Interviewer: The target is a bacterial 1,4-alpha-glucan branching enzyme, or possibly one domain of it: MTSLSKKTKDHEEIKNWAEQRDGKPAQVANTSAKKETGILRIDFPPYDPEKLEEISWDDFFKKFDAENLVFLYQDETSEGGTSYFNKFIYEEDDE

The starting design is a minibinder of 68 residues: SEERREMLRLLDMFIGRLRRMKRKGASKEEIRRFHNAAIDILQDFLDDPEDYDYAIDRALAVYEEIQR

This is the structural model for those sequences.
């Protein structure tokens, strides 16, 4: 197989993975409009408050579901260390 | 792969820039801003998990060394 990465739409799975790595739900600054969450990110240390605004997990997952996203991630690196790899993929682009 | 080779070139350029900034007396804040911009570029560019984690870890290690 070409990858050890996993895909999920499960909210608890995504939240647990992120929080185990001190990740926070966030949006890219200046991408929200009229109470609509902007572009989603997970913010890991060192946190970047100039570019990423922390939001609630509720707002994060509301946007995630609305955009029909899939979370692509990996638990461990090939050397057994903690992986921080993650991407958000539109389900329609997911093969 | 070609993408891995390009990643290595970008990483080398970013690390070299960080080290030069430190040598020339750039502030901790200037170095932090460049580091965060470089990380953002690497994260957006890299689709392979191994390359992603390698590049981010290498860049962060140099950053922490410089900022001590």
């Amino acid at each position: 197989m070409t990858s050890l990465s996993k895909k999920t739409k499960d909210h608890e799975e995504i939240k647990n993975w992120a929080e185990q790595r001190d990740g926070k739900p966030a949006q890219v600054a200046n991408t929200s409009a009229k109470k609509e969450t902007g572009i989603l990110r997970i913010d890991f240390p060192p946190y970047d408050p100039e570019k990423l605004e922390e939001i609630s997990w509720d707002d994060f997952f509301k946007k995630f579901d609305a955009e029909n996203l899939v979370f692509l991630y990996q638990d461990e690196t090939s050397e057994g260390g903690t992986s921080y790899f993650n991407k958000f993929i539109y389900e329609e682009d997911d093969e | 792969s070609e993408e891995r080779r390009e990643m290595l070139r970008l990483l080398d350029m970013f690390i070299g820039r960080l080290r030069r900034m430190k040598r020339k007396g750039a502030s901790k804040e200037e170095i932090r801003r460049f580091h965060n911009a470089a990380i953002d570029i690497l994260q957006d560019f890299l689709d392979d998990p191994e390359d992603y984690d390698y590049a981010i870890d290498r860049a962060l290690a140099v950053y922490e060394e410089i900022q001590r």

Where do they meet?

Designer: The binder sets its second and third helices, and the loop between them, against a surface made largely of target loops. On helix 2, R32 forms a salt bridge with target E50, and N36 rests on target D48. Binder Q43, L46 and D47 gather around K87 on a target strand, while helix 3 lies against a patch that includes target T77, S83, Y84 and F85. Every structure and effect on binding here comes from a predictive model, with nothing measured. Each trial is compared with the reference, the best design so far.

Interviewer: What does D51V do, in the binder's helix 3?

Designer: It is computed to be unfavorable. D51 has no lasting contact with the target, yet with valine the model cannot place the binder confidently. The contacts do not explain this result.

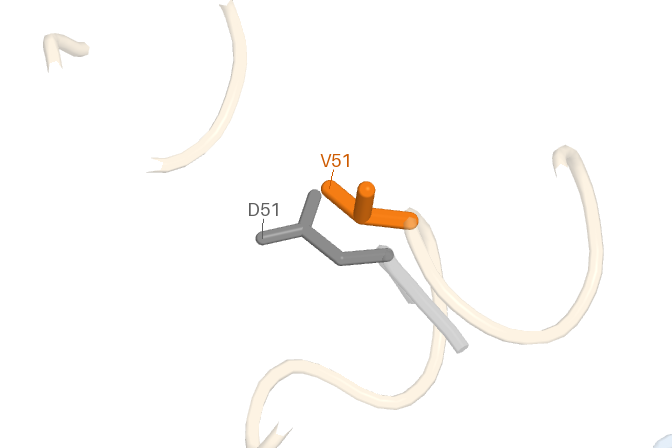
Binder substitution D51V, with the old side chain gray and the new one orange; target residues, blue in these close-ups, are too distant to appear here. Dashes in these pictures mark polar contacts in a single prediction; a bond that most other predictions lack is treated as absent in the text.

Interviewer: And D44P, near the end of helix 2?

Designer: That variant is less likely to bind, by the model. D44 only grazes target R41 and K87, but proline leaves no reliable predicted complex. Proline lacks a backbone amide hydrogen, so it may distort the helix leading into the binder's loop.

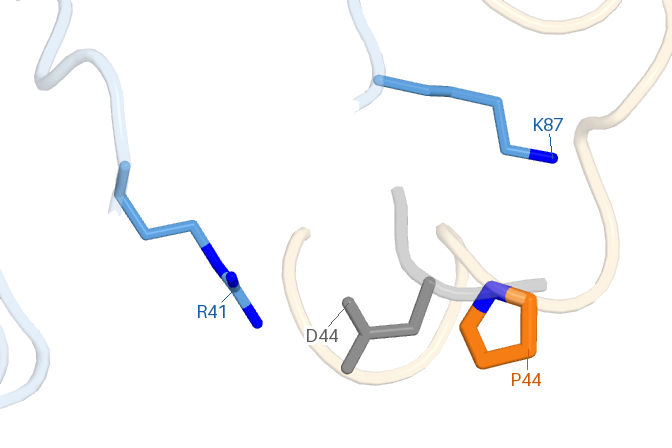
Binder substitution D44P beside target R41 and K87.

Interviewer: What about P49V, at the start of helix 3?

Designer: The substitution is computed to be unfavorable. P49 sits against target Q74 and F85, and with valine the binder's placement becomes uncertain. Proline often suits the first turn of a helix, and here its ring probably also supplies a compact packing surface.

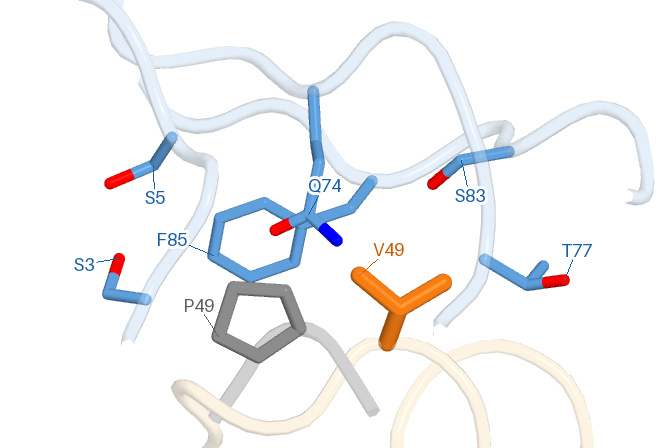
Binder substitution P49V, with target residues including Q74 and F85.

Interviewer: A turn further along, how does Y52V fare?

Designer: By the model, it makes the design less likely to bind. Y52 lies against the rings of target Y84 and F85. Valine is probably too short to cover that patch, and no dependable arrangement emerges.

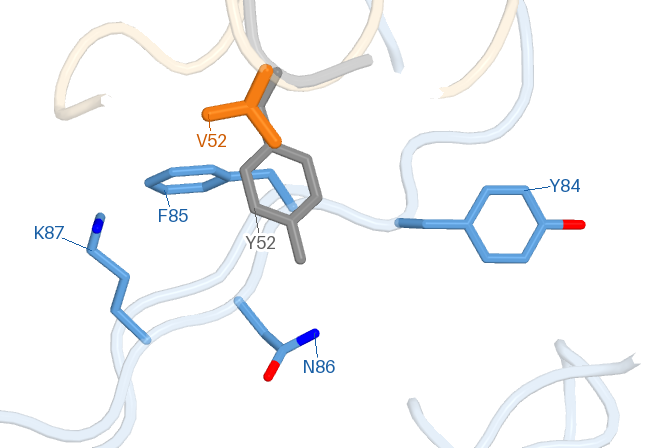
Binder substitution Y52V near target Y84, F85, N86 and K87.

Interviewer: What happens with A37I in helix 2?

Designer: It is computed to be about neutral. Alanine just brushes target K51, and isoleucine finds no consistent partner, so the added bulk seems to go unused. The starting design remains the reference.

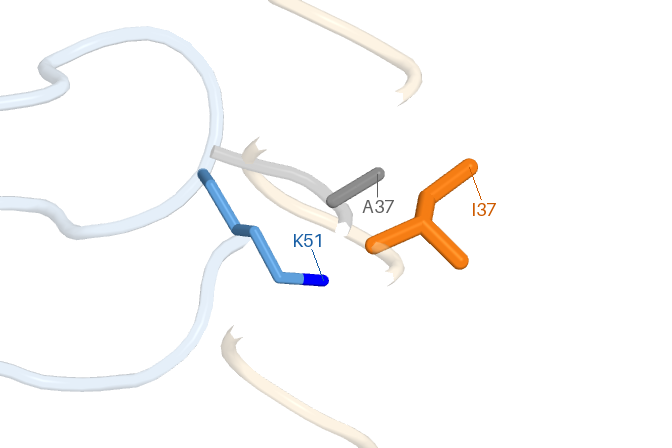
Binder substitution A37I beside target K51.

Interviewer: And D53V, in helix 3?

Designer: Valine there is computed to be unfavorable. D53 nestles against target T77 and S83, hydrogen bonding to S83 and the backbone of Y84. Valine's side chain cannot make such bonds, which may be part of why the model no longer settles on a complex.

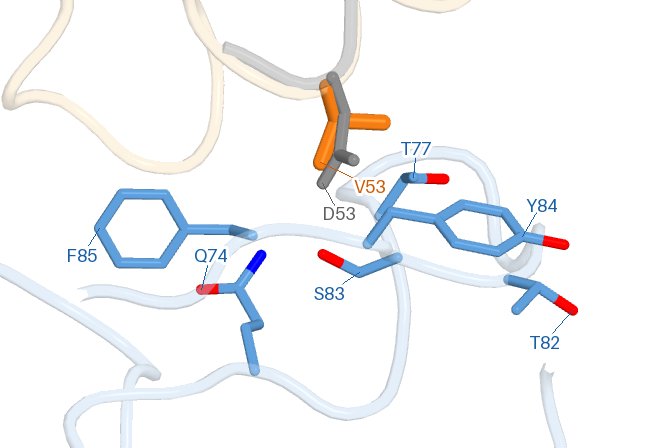
The D53V variant laid onto the reference pose, with target residues including T77, S83 and Y84.

Interviewer: Back at binder position 52, what does Y52L give?

Designer: A design less likely to bind, by the model. The packing against target Y84 and F85 gives way to an uncertain placement. Leucine is larger than valine and still does not stand in for tyrosine, suggesting that a flat ring, or perhaps its hydroxyl, matters beyond hydrophobicity.

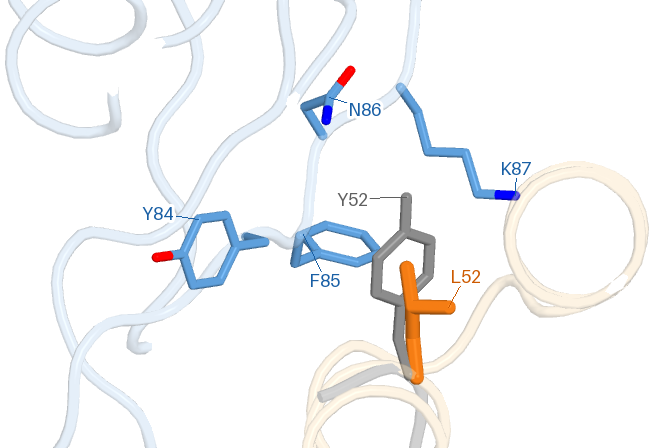
Binder substitution Y52L near target Y84, F85, N86 and K87.

Interviewer: How about L46Q, in the binder's loop?

Designer: It is computed to be unfavorable. L46 hydrogen bonds to target K87 through its backbone, which glutamine could also do, yet the variant has no convincing docked position. Leucine's side chain may help hold the loop in shape, though the target contacts cannot show that.

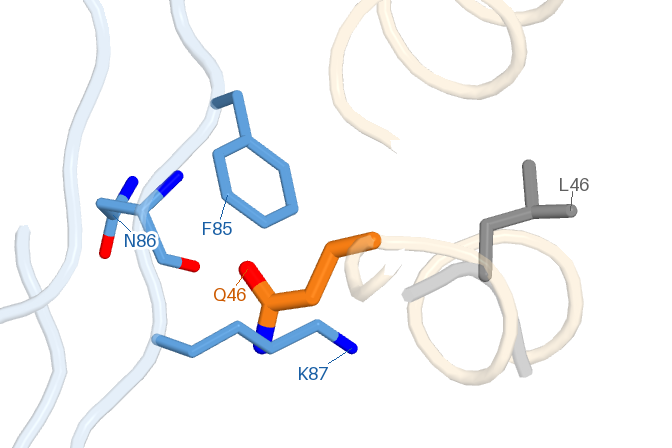
The L46Q variant laid onto the reference pose, with target F85, N86 and K87.

Interviewer: What does I56Y do in helix 3?

Designer: It makes the design far more likely to bind, by the model, and the variant becomes the reference. Isoleucine has no steady partner, whereas tyrosine reaches target Y84, plausibly because its long aromatic side chain suits that ring. Contacts also shift elsewhere. Binder R32 and H35 now press against target P46, and R32 hydrogen bonds to the backbone of target Y47. Meanwhile binder P49 leaves target Q74, binder E50 loses its hydrogen bond to target S78, and binder D53 loses its bond to the Y84 backbone.

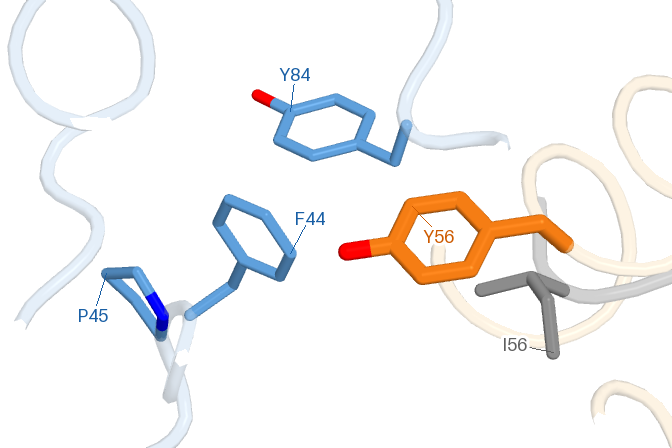
Binder substitution I56Y with target F44, P45 and Y84.

Interviewer: With Y56 carried forward, what about R32H in helix 2?

Designer: That is computed to be strongly unfavorable. Histidine still touches target P46 and hydrogen bonds to the backbone at P46 and Y47, but the salt bridge to target E50 is gone. Binder N36 also loses a bond to the Y47 backbone, while binder Q43 gains one to target N86. A shorter, mostly neutral side chain apparently cannot replace arginine's reach and charge.

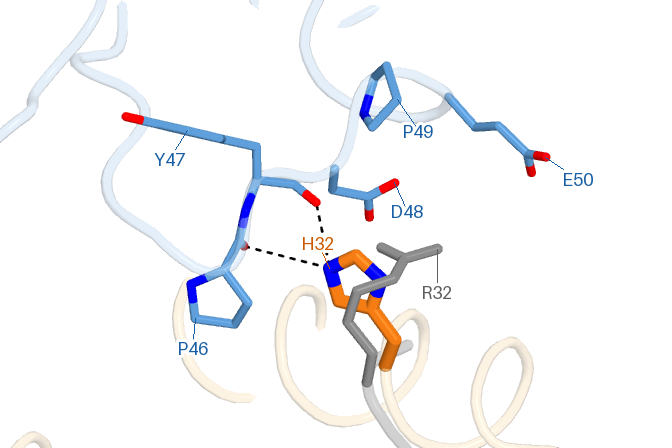
Binder substitution R32H beside the target loop from P46 to E50.

Interviewer: And Y56V?

Designer: By the model, the variant is much less likely to bind. The ring that meets target Y84 is removed, and the complex can no longer be placed with confidence. Valine, like the original isoleucine, branches close to the backbone and probably falls short of that partner.

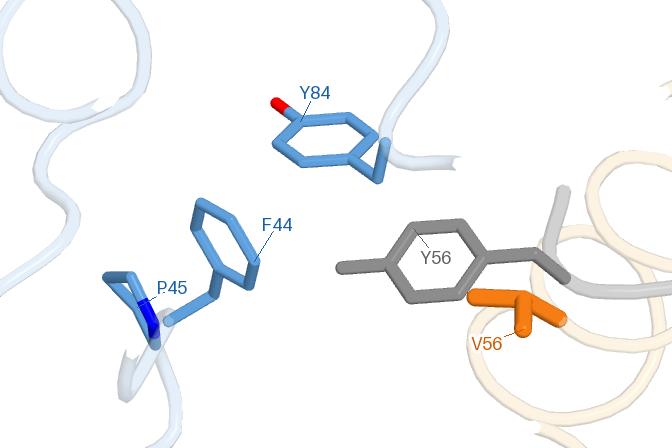
Binder substitution Y56V with target F44, P45 and Y84.

Interviewer: What comes of D53P?

Designer: It is computed to be highly unfavorable. In this reference, D53 hydrogen bonds to target Q74 and S83 and rests against T77 and S83. With proline, the binding arrangement is unresolved. It offers no polar side chain and may also bend helix 3.

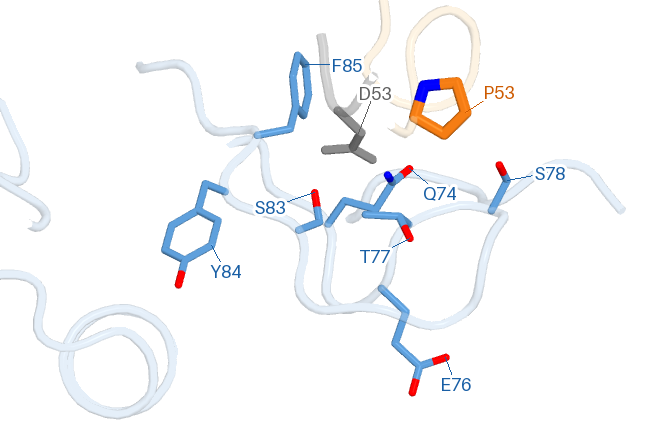
The D53P variant laid onto the reference pose, with target residues including Q74, T77 and S83.

Interviewer: How does R32W compare with the reference?

Designer: It is far less likely to bind, by the model. Arginine engages target P46, the Y47 backbone and E50, while tryptophan yields no trustworthy complex. As with histidine, a rigid ring replaces a flexible, charged chain, supporting the idea that this acidic loop prefers a long, positive partner.

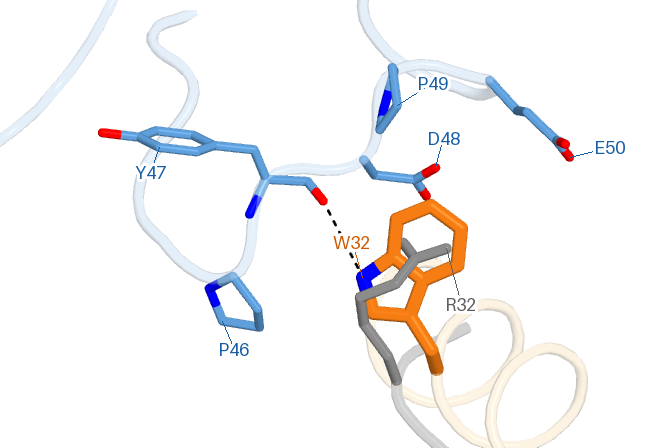
Binder substitution R32W beside the target loop from P46 to E50.

Interviewer: What about D53T?

Designer: Threonine is computed to be very unfavorable. Aspartate's contacts with target Q74, T77 and S83 give way to an uncertain placement. Threonine can hydrogen bond, so polarity alone seems insufficient. Like valine it is beta-branched, which may crowd this spot or strain the helix.

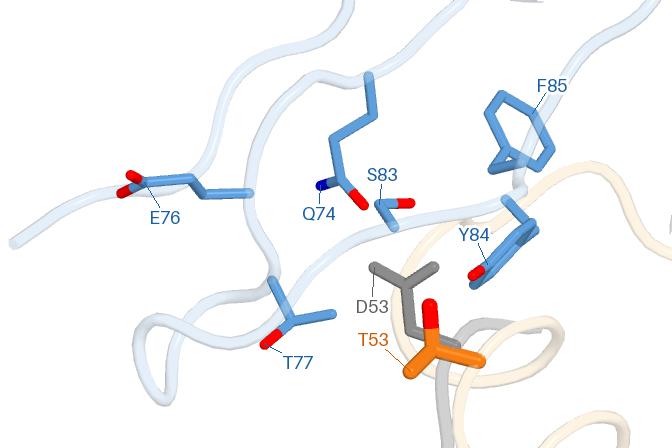
Binder substitution D53T, with target residues including Q74, T77 and S83.

Interviewer: In helix 2, what does D40M do?

Designer: It is computed to be favorable, and it joins Y56 in the reference. D40 has no regular contact, but methionine lies against target K51 and L52. Its flexible, nonpolar chain plausibly suits the leucine and the hydrocarbon stem of the lysine. Nearby, binder Q43 gains a hydrogen bond to target N86 and binder D44 a salt bridge with target R41. Further off, binder D53 stops packing against target S83.

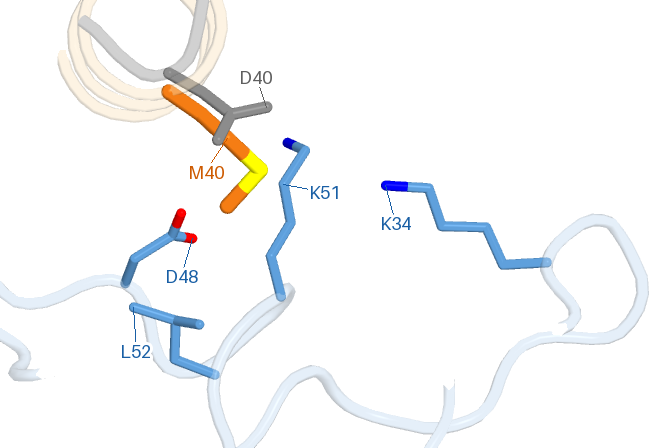
Binder substitution D40M with target K34, D48, K51 and L52.

Interviewer: And L46D, in the loop?

Designer: That leaves the design much less likely to bind, by the model. The reference has the backbone bond from L46 to target K87, whereas the variant cannot be docked reliably. Aspartate and glutamine are both polar, which fits the idea that the loop needs hydrophobic support here.

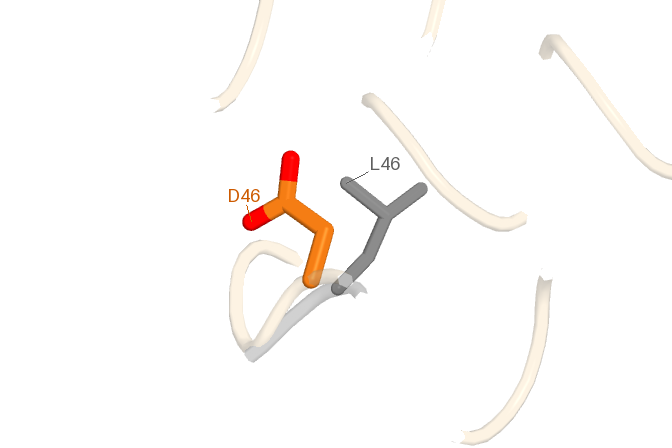
Binder substitution L46D, with no target residue near enough to be drawn.

Interviewer: What is the result for D53S?

Designer: It is about as likely to bind as the reference, by the model, so D53 stays. Serine keeps the contact with target T77 and the hydrogen bond to S83, but not the bond to Q74. Elsewhere, binder D47 gains packing against target K87, and binder R33 loses a salt bridge with target E50. Negative charge thus looks dispensable at position 53. Set beside valine, proline and threonine, serine suggests a need for a small polar side chain without beta-branching.

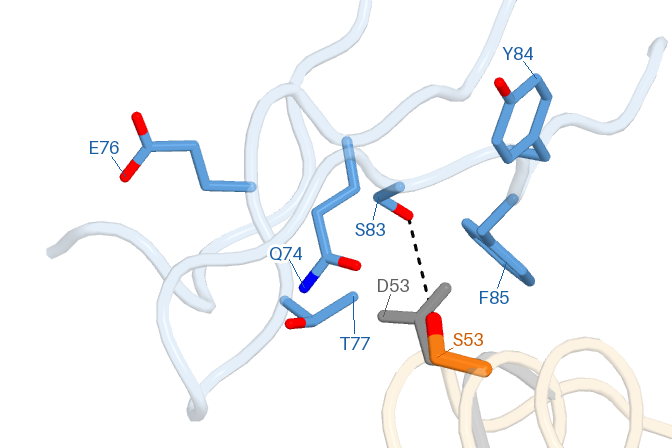
Binder substitution D53S, with target residues including Q74, T77 and S83.

Interviewer: How about Q43N, in helix 2?

Designer: The computed effect is essentially neutral, and the reference is unchanged. Asparagine retains the hydrogen bond to the backbone of target N86, and its own backbone still bonds to target K87. Glutamine's bond to the N86 side chain disappears, so it seems to contribute little.

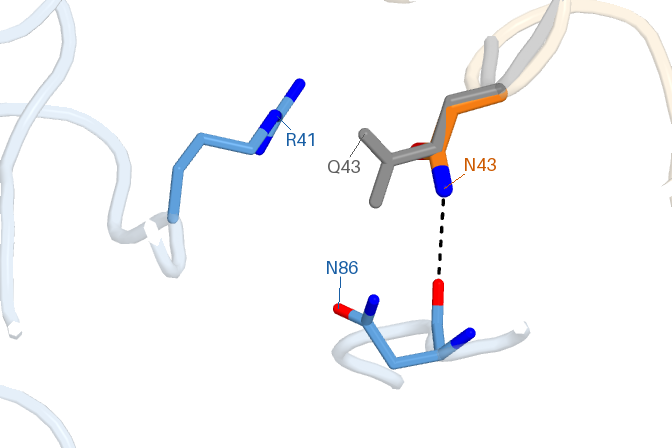
Binder substitution Q43N beside target R41 and N86.

Interviewer: And Q43Y?

Designer: Tyrosine is computed to be favorable and enters the reference. It preserves glutamine's hydrogen bonds to the side chain and backbone of target N86, along with the backbone bond to K87, and adds packing against target R41 and N86. The ring's broad surface, which neither amide offers, is the likely source of the gain.

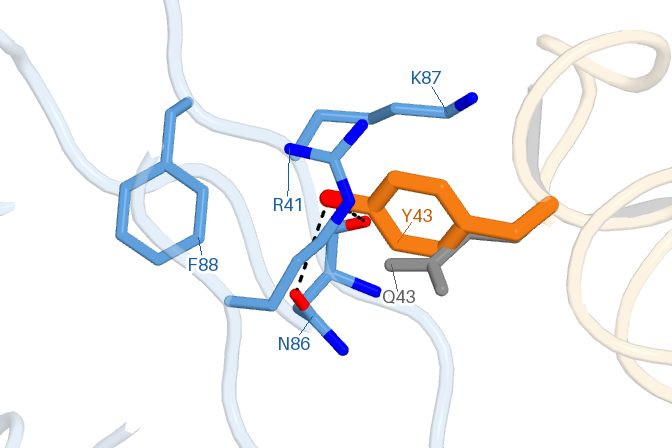
Binder substitution Q43Y with target R41, N86, K87 and F88.

Interviewer: Which design comes out best overall?

Designer: The one carrying D40M, Q43Y and I56Y. By the model, it is far more likely to bind than the starting design, and its interface is predicted with confidence. Its sequence is: SEERREMLRLLDMFIGRLRRMKRKGASKEEIRRFHNAAIMILYDFLDDPEDYDYAYDRALAVYEEIQR

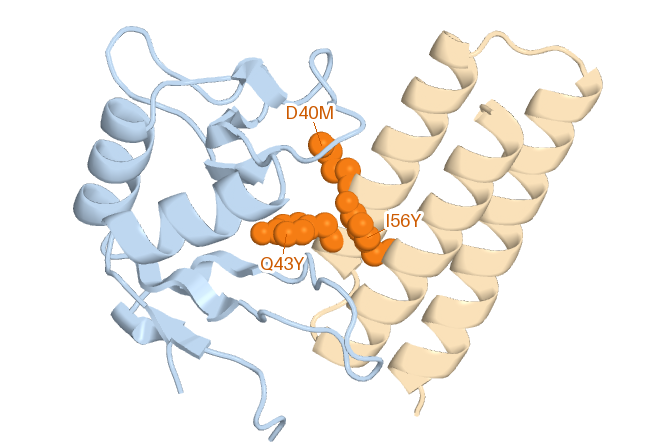
The whole final complex, with the target pale blue, the binder pale orange and the side chains from D40M, Q43Y and I56Y as orange spheres.

Interviewer: So what does this target want from a binder?

Designer: The predictions favor packing along both helices, with specific polar contacts kept in place. On helix 3, that means aromatic side chains at 52, against target Y84 and F85, and at 56, against Y84. Proline suits position 49, beside target Q74 and F85, and aspartate or serine suits 53, hydrogen bonding to target S83.

On helix 2, they favor arginine at 32 for the target loop from P46 to E50, a flexible hydrophobic side chain such as methionine at 40 for target K51 and L52, and tyrosine at 43 for target R41 and N86. Leucine is preferred at 46, where the binder's backbone meets target K87. Salt bridges from binder R33, D44 and D47 to target E50, R41 and K87, respectively, also appear in the modelled interface, though no trial isolates their value.

The predictions argue against proline at 44 or 53, beta-branching at 53, polar replacements at 46, aliphatic side chains at 52 or 56, and rings in place of R32. Valine is also disfavored at 49 and 51, and the latter shows that a binder residue can matter to the prediction without steadily touching the target.